# Tuning a nanobody against an actinomycete cupin

The target was a cupin domain-containing protein from Actinomycetes, and the sequence used may be just one domain of it.

Target sequence: MSPPHAGLRAEVIEGTLPAGAAIAYDEPPVPGLEQHLWLLQGRLRLTVQGDTHDLEPGDSLRFRLRGPSRFDCPGPTPARYVLTLVLP

Starting nanobody (VHH, 120 residues): QVQLQESGGGLVQPGGSLRLSCAASGSTFIILYMGWYRQAPGKQREQVATIFRRGLIDYADSVKGRFTISRDNAKNTVYLQMNSLKPEDTAVYYCNALAKYDYEILGQSWGQGTQVTVSS

Modelled complex:
């Protein structure tokens, strides 16, 4: 857990997505949320506002969400990632 | 799959108060965040308040100072205390949550919604 700092508001999530699984998000939990994703294992396909990003272990992606997004794990192994959520 | 049940909606006069509740049910999951959204007729759904697992809270500007989100972790329940209600707060209020089971993210869950009507 990152320690709080004046004006810094962030949350960290570690997640796993099984091979062949997908999660669609209708909206971010907070409008304008900045997300920093680090892929640790497996493969992950991230779709944000129609753009698709194919990630491999060691890749990172920073993006700001204002609408729907989708995480897909094409396999053959599960994807494990760390996602830091920074509030505006 | 997390199931969400909202309650506490109703009809109230301007200046009044209501308290909404949302209980999450299901076995052996961890709630990563829960929150409230609302949708008035003809308008886009908007975020109202969100509480994250470690206690971080965010409010929409339009409700700051009037609404308070809180939770009871033992019951997997969040509450929205709505004070100083205005006709503009009239909407269907939806509970939303993200949870995980073991290490697997379960995706977003939405409740059925509860109607809040503020009119004289």
């Amino acid at each position: 857990m990152s320690p709080p700092h004046a004006g810094l508001r962030a949350e960290v999530i570690e997640g796993t997505l099984p091979a062949g699984a997908a999660i669609a998000y209708d909206e971010p939990p907070v409008p304008g949320l900045e997300q920093h994703l680090w892929l640790l294992q497996g493969r992950l396909r991230l779709t944000v506002q129609g753009d698709t990003h194919d990630l491999e272990p060691g890749d990172s992606l920073r993006f700001r969400l204002r609408g729907p997004s989708r995480f897909d794990c094409p396999g053959p192994t599960p994807a494990r990632y760390v996602l830091t959520l920074v509030l505006p | 799959q997390v199931q969400l049940q909202e309650s506490g909606g109703g009809l109230v006069q301007p200046g009044g108060s209501l308290r909404l509740s949302c209980a999450a049910s299901g076995s052996t999951f961890i709630i990563l965040y829960m929150g409230w959204y609302r949708q008035a007729p003809g308008k886009q759904r908007e975020q109202v308040a969100t509480i994250f697992r470690r206690g971080l809270i965010d409010y929409a500007d339009s409700v700051k100072g009037r609404f308070t989100i809180s939770r009871d972790n033992a019951k997997n329940t969040v509450y929205l205390q709505m004070n100083s209600l205005k006709p503009e707060d009239t909407a269907v209020y939806y509970c939303n949550a993200l949870a995980k089971y073991d290490y697997e993210i379960l995706g977003q869950s939405w409740g059925q919604g509860t109607q809040v009507t503020v009119s004289s």

Numbering is sequential along each chain, with no antibody scheme applied. The site on the target comprised a mostly strand-forming stretch from Arg9 to Pro18, the nearby strand residues Ile23, Tyr25, Tyr81 and Leu85, a loop from Asp26 to Pro31, and Leu87.

All structures and binding effects here are a prediction model's presumably reasonable guesses, not measurements. Each trial mutated the incumbent, meaning the best nanobody up to that point.

## Trial 1: Positions 52, 103 and 107

Phenylalanine 52 to glutamate, tyrosine 103 to threonine and glycine 107 to proline together came out behind in the prediction. In CDR2, Phe52 had rested against target Glu11, Pro29, Val30 and Leu87. Glutamate traded that packing for a hydrogen bond to the target's Ala10 backbone and sat near the like charge of Glu11, probably a poor exchange. In CDR3, residue 103 lost its backbone bond to target Thr16, Pro107 made little contact, and the nanobody as a whole docked differently.

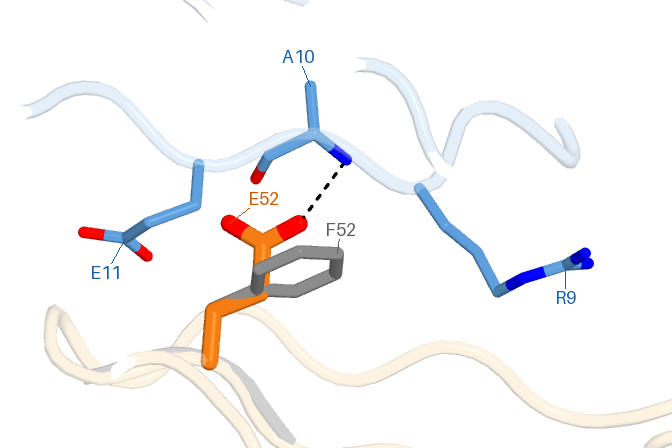
Phenylalanine 52 to glutamate near target Arg9, Ala10 and Glu11, with the old binder overlaid on the new pose (old side chain gray, new orange, target blue). In every panel, a dashed line is a polar contact in that particular model; the text goes by what most predictions agree on, which may be fewer bonds.

## Trial 2: Positions 33, 54 and 58

Tyrosine 33 to phenylalanine, arginine 54 to glutamine and aspartate 58 to glutamate gave a poorer predicted binder. Each position kept its contacts, including residue 58's salt bridge to target Arg9. The losses appeared in CDR3: Ile105's backbone bond to target Thr16 and Gln108's packing against target Tyr25. The local contacts did not explain why.

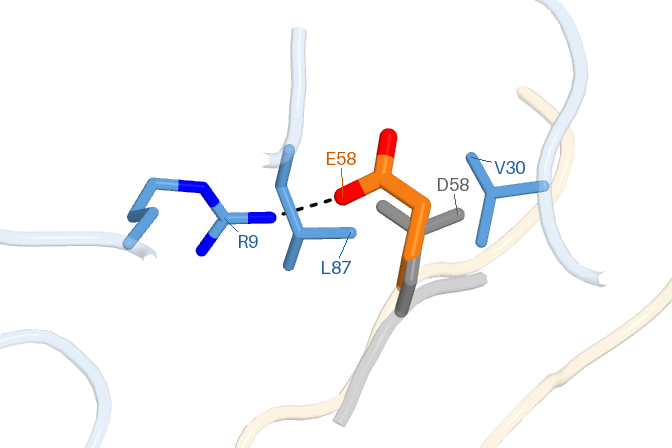
Aspartate 58 to glutamate beside target Arg9, Val30 and Leu87.

## Trial 3: Positions 32 and 52

With leucine 32 to tyrosine and phenylalanine 52 to tyrosine, the nanobody was predicted to bind far more weakly. It could not be placed reliably. Leu32 in CDR1 had leaned on target Ile13, and Phe52 on a largely nonpolar patch. Either spot may have lacked room for a larger, hydroxyl-bearing side chain.

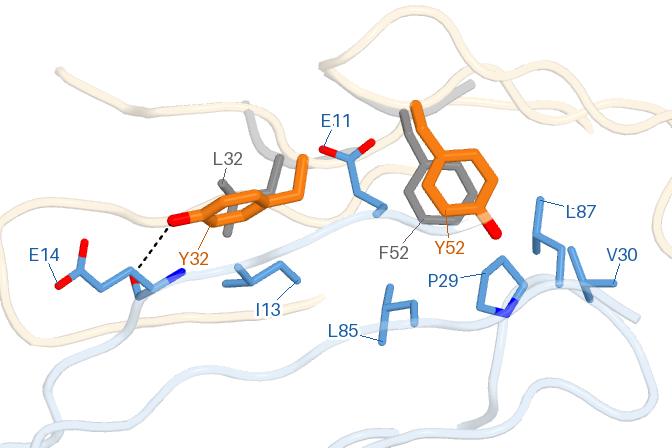
Leucine 32 and phenylalanine 52 to tyrosine, with target Ile13, Pro29, Val30 and Leu87.

## Trial 4: Positions 54, 105 and 108

Arginine 54 to isoleucine, isoleucine 105 to tryptophan and glutamine 108 to tryptophan were expected to hurt badly. No dependable complex emerged. Ile105 had fitted against target Gly15 and Ile23, while Gln108 had hydrogen bonded to the backbone of target Asp26 and Glu27. Two bulky indoles could have crowded these CDR3 contacts.

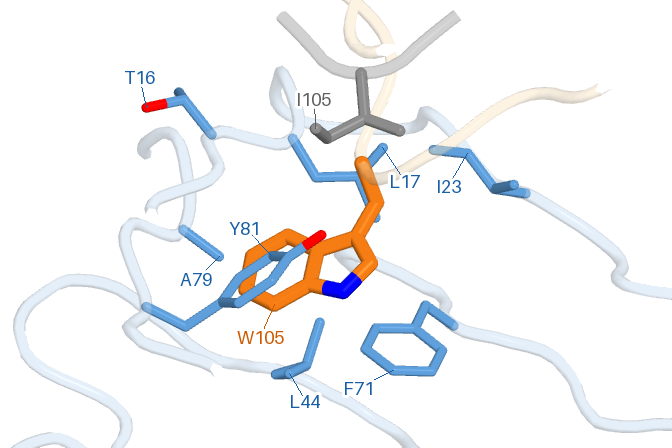
Isoleucine 105 to tryptophan, overlaid on the earlier pose near target Thr16, Ile23 and Tyr81.

## Trial 5: Position 33

Tyrosine 33 to aspartate came out about level in the prediction and was not kept. This CDR1 residue exchanged packing on target Pro29 for a hydrogen bond to target Tyr25. The pose shifted, adding some CDR2 contacts while losing others, such as Leu32's with target Ile13. Gains and losses apparently cancelled.

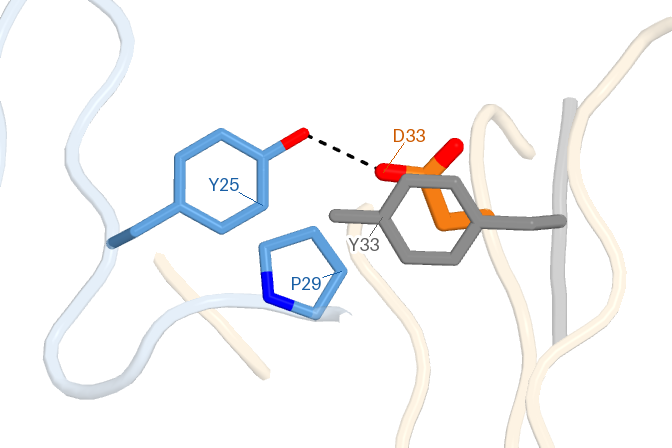
Tyrosine 33 to aspartate with target Tyr25 and Pro29.

## Trial 6: Positions 52, 100 and 103

The prediction put phenylalanine 52 to isoleucine, lysine 100 to arginine and tyrosine 103 to threonine behind the incumbent. Ile52 still reached target Glu11 and Leu87 but missed Pro29 and Val30, suggesting that a smaller hydrophobe could not span the patch. Arg100 gained a bond to the target's Glu14 backbone, but residues 103 and 105 lost their backbone pairing with target Thr16, and Ile105 lost its packing too.

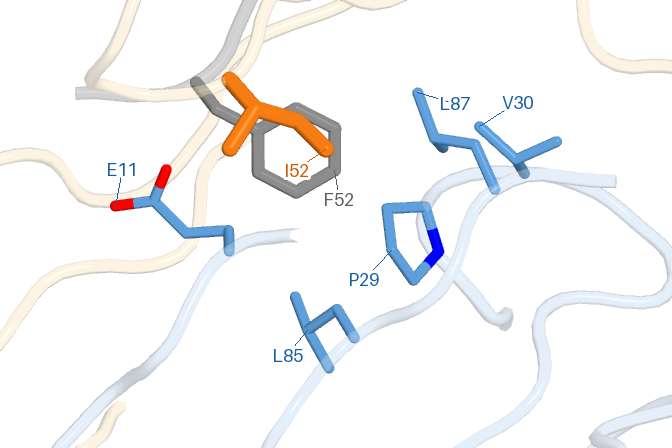
Phenylalanine 52 to isoleucine among target Glu11, Pro29, Val30 and Leu87.

## Trial 7: Positions 52 and 107

Phenylalanine 52 to glutamine plus glycine 107 to arginine made a much poorer predicted binder, with no trustworthy placement. Glutamine put a polar amide where the ring had packed, and arginine added bulk where glycine had only grazed target Ile23. Either could have been responsible.

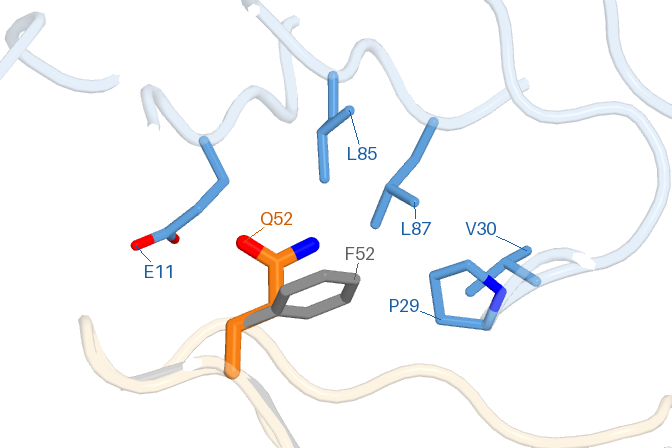
Phenylalanine 52 to glutamine, overlaid on the earlier pose near target Glu11, Pro29 and Val30.

## Trial 8: Position 52

Phenylalanine 52 to tryptophan, on its own, was predicted to bind far more weakly. The model found no convincing pose, so there were no new contacts to read. Aromatic character was evidently not enough, and the larger ring probably fitted poorly between the target's strand and loop.

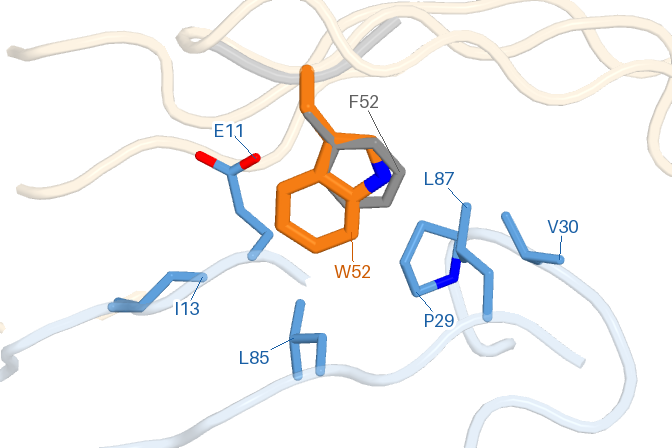
Phenylalanine 52 to tryptophan, overlaid on the earlier pose near target Ile13, Pro29 and Leu85.

## Trial 9: Position 52

Phenylalanine 52 to aspartate came out far behind in the prediction, with the docking left uncertain. A short carboxylate could hardly replace the ring's nonpolar surface, and would likely be repelled by target Glu11.

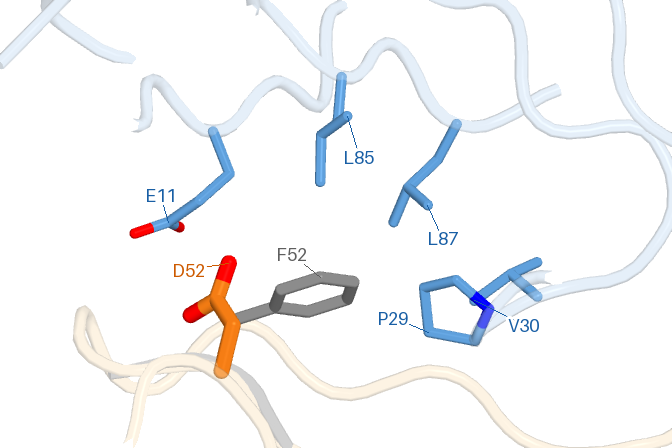
Phenylalanine 52 to aspartate, overlaid on the earlier pose near target Glu11, Val30 and Leu87.

## Trial 10: Positions 57, 105 and 107

Isoleucine 57 to leucine, isoleucine 105 to glutamate and glycine 107 to serine were expected to hurt severely. No reliable pose remained. Ile57 had bonded to target Arg9 through its backbone, which leucine could also offer. Placing a charge at 105, beside target Gly15 and Ile23, seemed the likelier problem, although it was not tested alone.

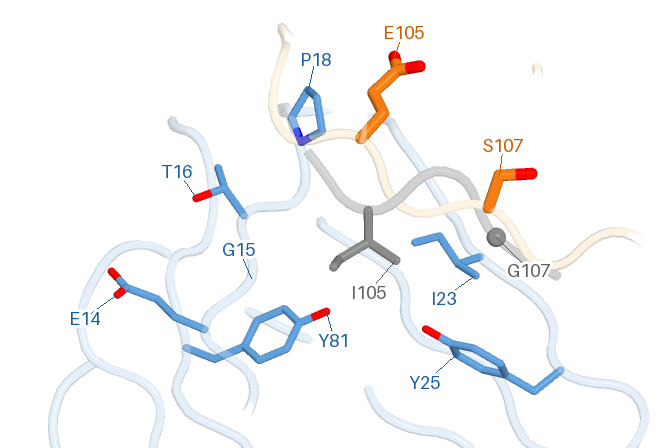
Isoleucine 105 to glutamate and glycine 107 to serine, overlaid on the earlier pose near target Gly15, Ile23 and Tyr25.

## Trial 11: Positions 104 and 105

Glutamate 104 to glutamine with isoleucine 105 to asparagine yielded a poorer predicted binder. Residue 104 now only brushed target Pro18, Asn105 lost isoleucine's packing, and neither 103 nor 105 paired with the target's Thr16 backbone. A hydrophobic side chain at 105 may have been what held CDR3 against that strand.

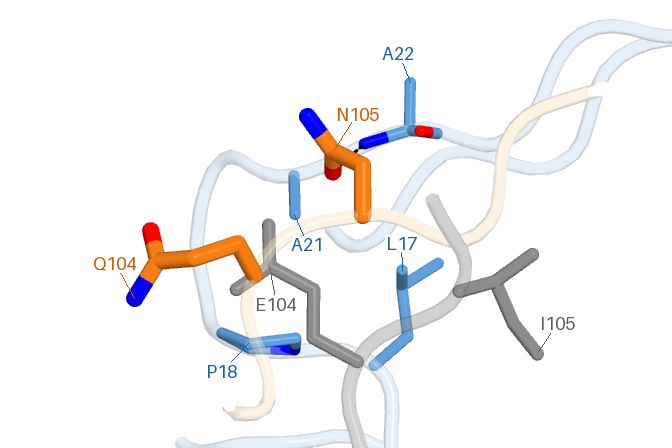
Glutamate 104 to glutamine and isoleucine 105 to asparagine near target Leu17, Pro18 and Ala22, with the old binder overlaid on the new pose.

## Trial 12: Positions 50, 103 and 108

After threonine 50 to leucine, tyrosine 103 to tryptophan and glutamine 108 to lysine, predicted binding was far weaker. The complex was too uncertain to interpret. Thr50 and Gln108 had both hydrogen bonded to the target loop's backbone. Leucine's side chain cannot do that, and lysine differs in reach and charge, but the bulkier Trp103 may also have contributed.

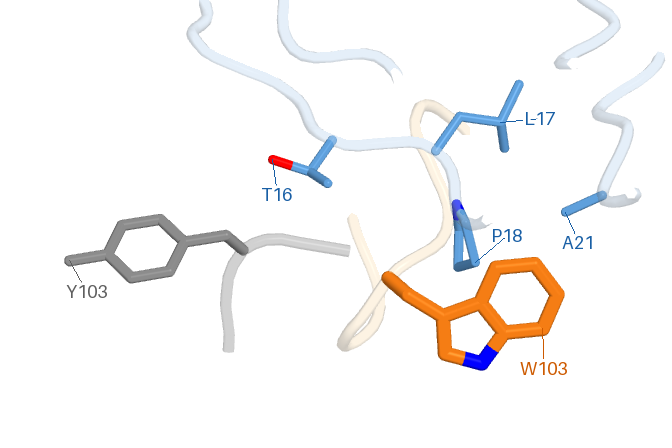
Tyrosine 103 to tryptophan, overlaid on the earlier pose near target Thr16, Leu17 and Pro18.

## Trial 13: Positions 54 and 100

Arginine 54 to glycine and lysine 100 to glutamine came out ahead in the prediction, replacing the starting design as incumbent. Gly54 made a backbone hydrogen bond to target Glu11 where arginine had only packed, and binder Leu56 settled against Glu11 too. Gln100 bonded to the backbone of target Glu14, which lysine had scarcely reached. Together these gains seemingly outweighed the loss of Asp58's salt bridge to target Arg9.

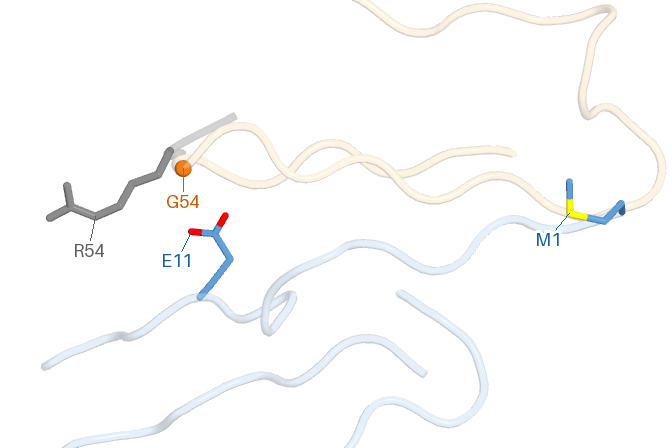
Arginine 54 to glycine with target Met1 and Glu11.

## Trial 14: Position 105

Isoleucine 105 to methionine was predicted to bind more tightly and was carried forward. Met105 kept the contact with target Gly15 and the backbone pairing with Thr16, but packed against target Ile13 instead of Ile23. Its flexible, unbranched chain probably followed this surface better while remaining nonpolar.

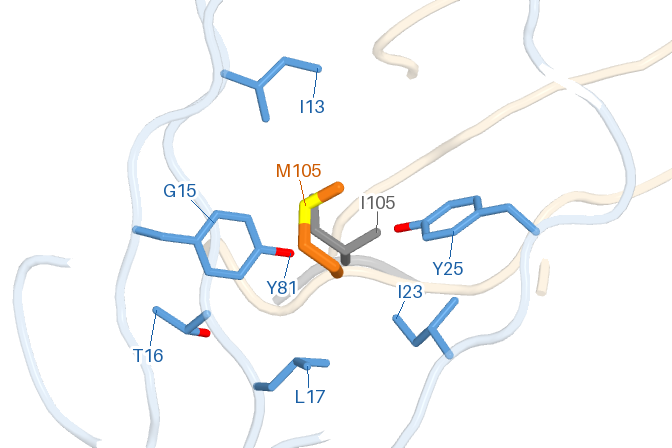
Isoleucine 105 to methionine among target Ile13, Gly15, Thr16 and Ile23.

## Trial 15: Positions 32 and 33

Leucine 32 to isoleucine and tyrosine 33 to arginine fell far behind in the prediction, leaving no credible docking. These CDR1 residues had covered target Ile13 and Pro29. Branching closer to the backbone at 32, or a long cationic chain at 33, may have disrupted that fit. Losing tyrosine was unlikely to be the whole cause, since aspartate had been tolerated earlier.

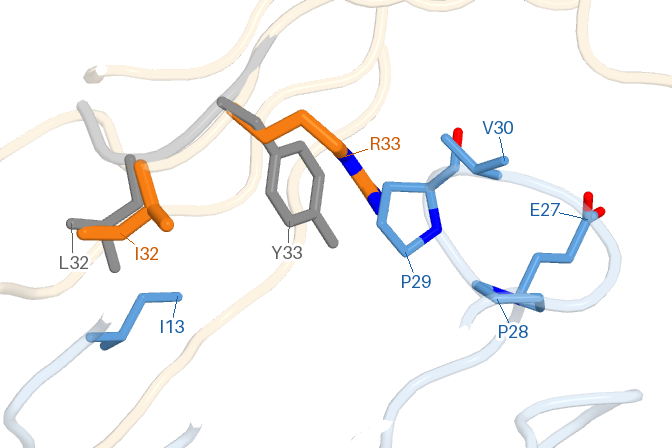
Leucine 32 to isoleucine and tyrosine 33 to arginine, overlaid on the earlier pose near target Ile13, Glu27 and Pro29.

## Trial 16: Positions 52 and 100

Phenylalanine 52 to alanine with glutamine 100 to histidine was a far poorer predicted binder. The ring's packing, which by now included target Leu85, shrank to glancing contact. His100 found target Ile13 and Tyr81 instead of Glu14, but the pose shifted and binder Tyr33 and Tyr37 lost contacts with the target loop. Removing the ring was the likelier cause, given the single mutations at 52.

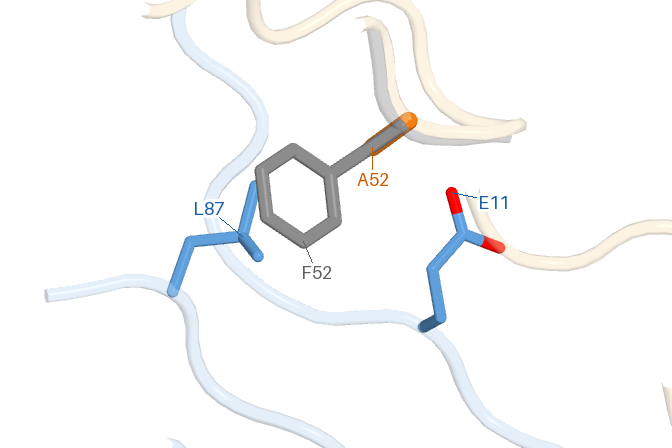
Phenylalanine 52 to alanine near target Glu11 and Leu87, with the old binder overlaid on the new pose.

## Trial 17: Positions 58, 101 and 103

Aspartate 58 to tyrosine, tyrosine 101 to arginine and tyrosine 103 to phenylalanine were expected to help, and all entered the incumbent. Tyr58 extended its position's packing from target Val30 to Pro31. Framework residues Tyr37, Gln47 and Trp110 gained contacts along the same loop, although Gln108 lost its bond to target Glu27. Arg101 had no lasting contact and Phe103 kept tyrosine's, so Tyr58 was the plausible but unproven source of the gain.

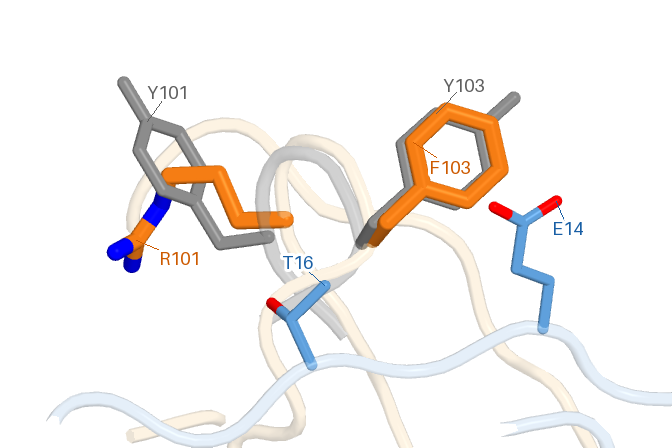
Tyrosine 103 to phenylalanine and tyrosine 101 to arginine with target Glu14 and Thr16.

## Trial 18: Positions 54 and 56

Glycine 54 to lysine and leucine 56 to arginine weakened predicted binding. Both CDR2 positions lost their backbone bonds to target Glu11. Arg56 also gave up packing on target Ala10 and Glu11 and approached the like charge of target Arg9, which presumably offset any attraction to the glutamate.

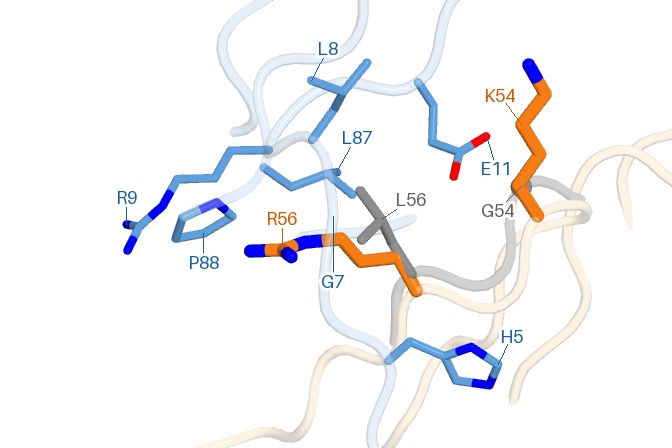
Glycine 54 to lysine and leucine 56 to arginine near target Arg9, Glu11 and Leu87.

## Trial 19: Positions 103 and 104

Phenylalanine 103 to tyrosine and glutamate 104 to alanine left the prediction essentially unchanged, so the incumbent stayed. Both positions kept their backbone bonds to target Thr16, while Ala104 lost the packing on target Pro18. The main chain seemed to matter more here than the hydroxyl or carboxylate.

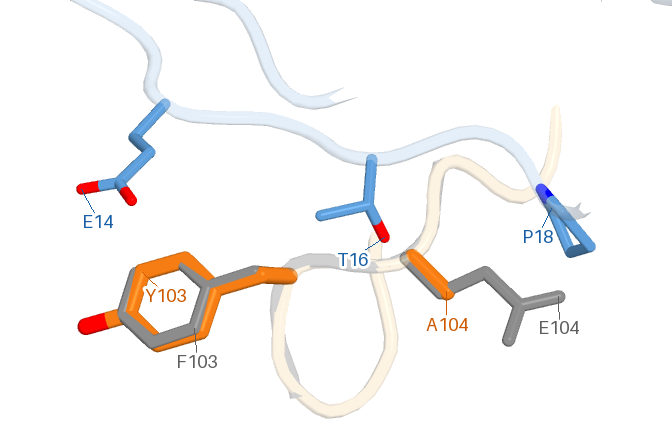
Phenylalanine 103 to tyrosine and glutamate 104 to alanine with target Glu14, Thr16 and Pro18.

## The final design and the target's preferences

The best design came from trial 17 and was a far better predicted binder than the start, with a confidently modelled interface. It carried Gly54, Tyr58, Gln100, Arg101, Phe103 and Met105.

Final sequence: QVQLQESGGGLVQPGGSLRLSCAASGSTFIILYMGWYRQAPGKQREQVATIFRGGLIYYADSVKGRFTISRDNAKNTVYLQMNSLKPEDTAVYYCNALAQRDFEMLGQSWGQGTQVTVSS

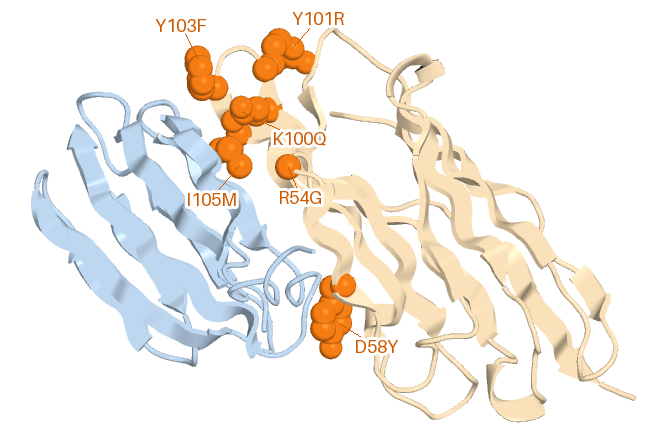
The final complex, with the target pale blue, the nanobody pale orange and side chains that differ from the start as orange spheres.

The predictions most clearly favored phenylalanine at binder position 52, bridging target Glu11, Pro29, Val30, Leu85 and Leu87. Every design that replaced it fell behind, although only tryptophan and aspartate were tested alone. Nearby, they preferred Gly54 and Leu56, with their backbones bonded to target Glu11, over a pair of positive charges.

In CDR3, they favored backbone bonds from residues 103 to 105 to target Thr16, supported by a flexible hydrophobe at 105, where methionine beat isoleucine. Phenylalanine or tyrosine served at 103, and Gln100 supplied a bond to the same strand.

Along the target's Asp26 to Pro31 loop, the favored design combined aromatic packing from Tyr58 with hydrogen bonds from Tyr37, Thr50, Gln108 and Trp110, plus a salt bridge from Arg45. The framework positions among these were never varied.

On these predictions, the things to avoid were replacing Phe52, bringing like charges near target Arg9 or Glu11, and putting polar or very bulky residues at 105. Changes to Leu32, Thr50 or Gln108 also looked risky, though they were only tried in combination.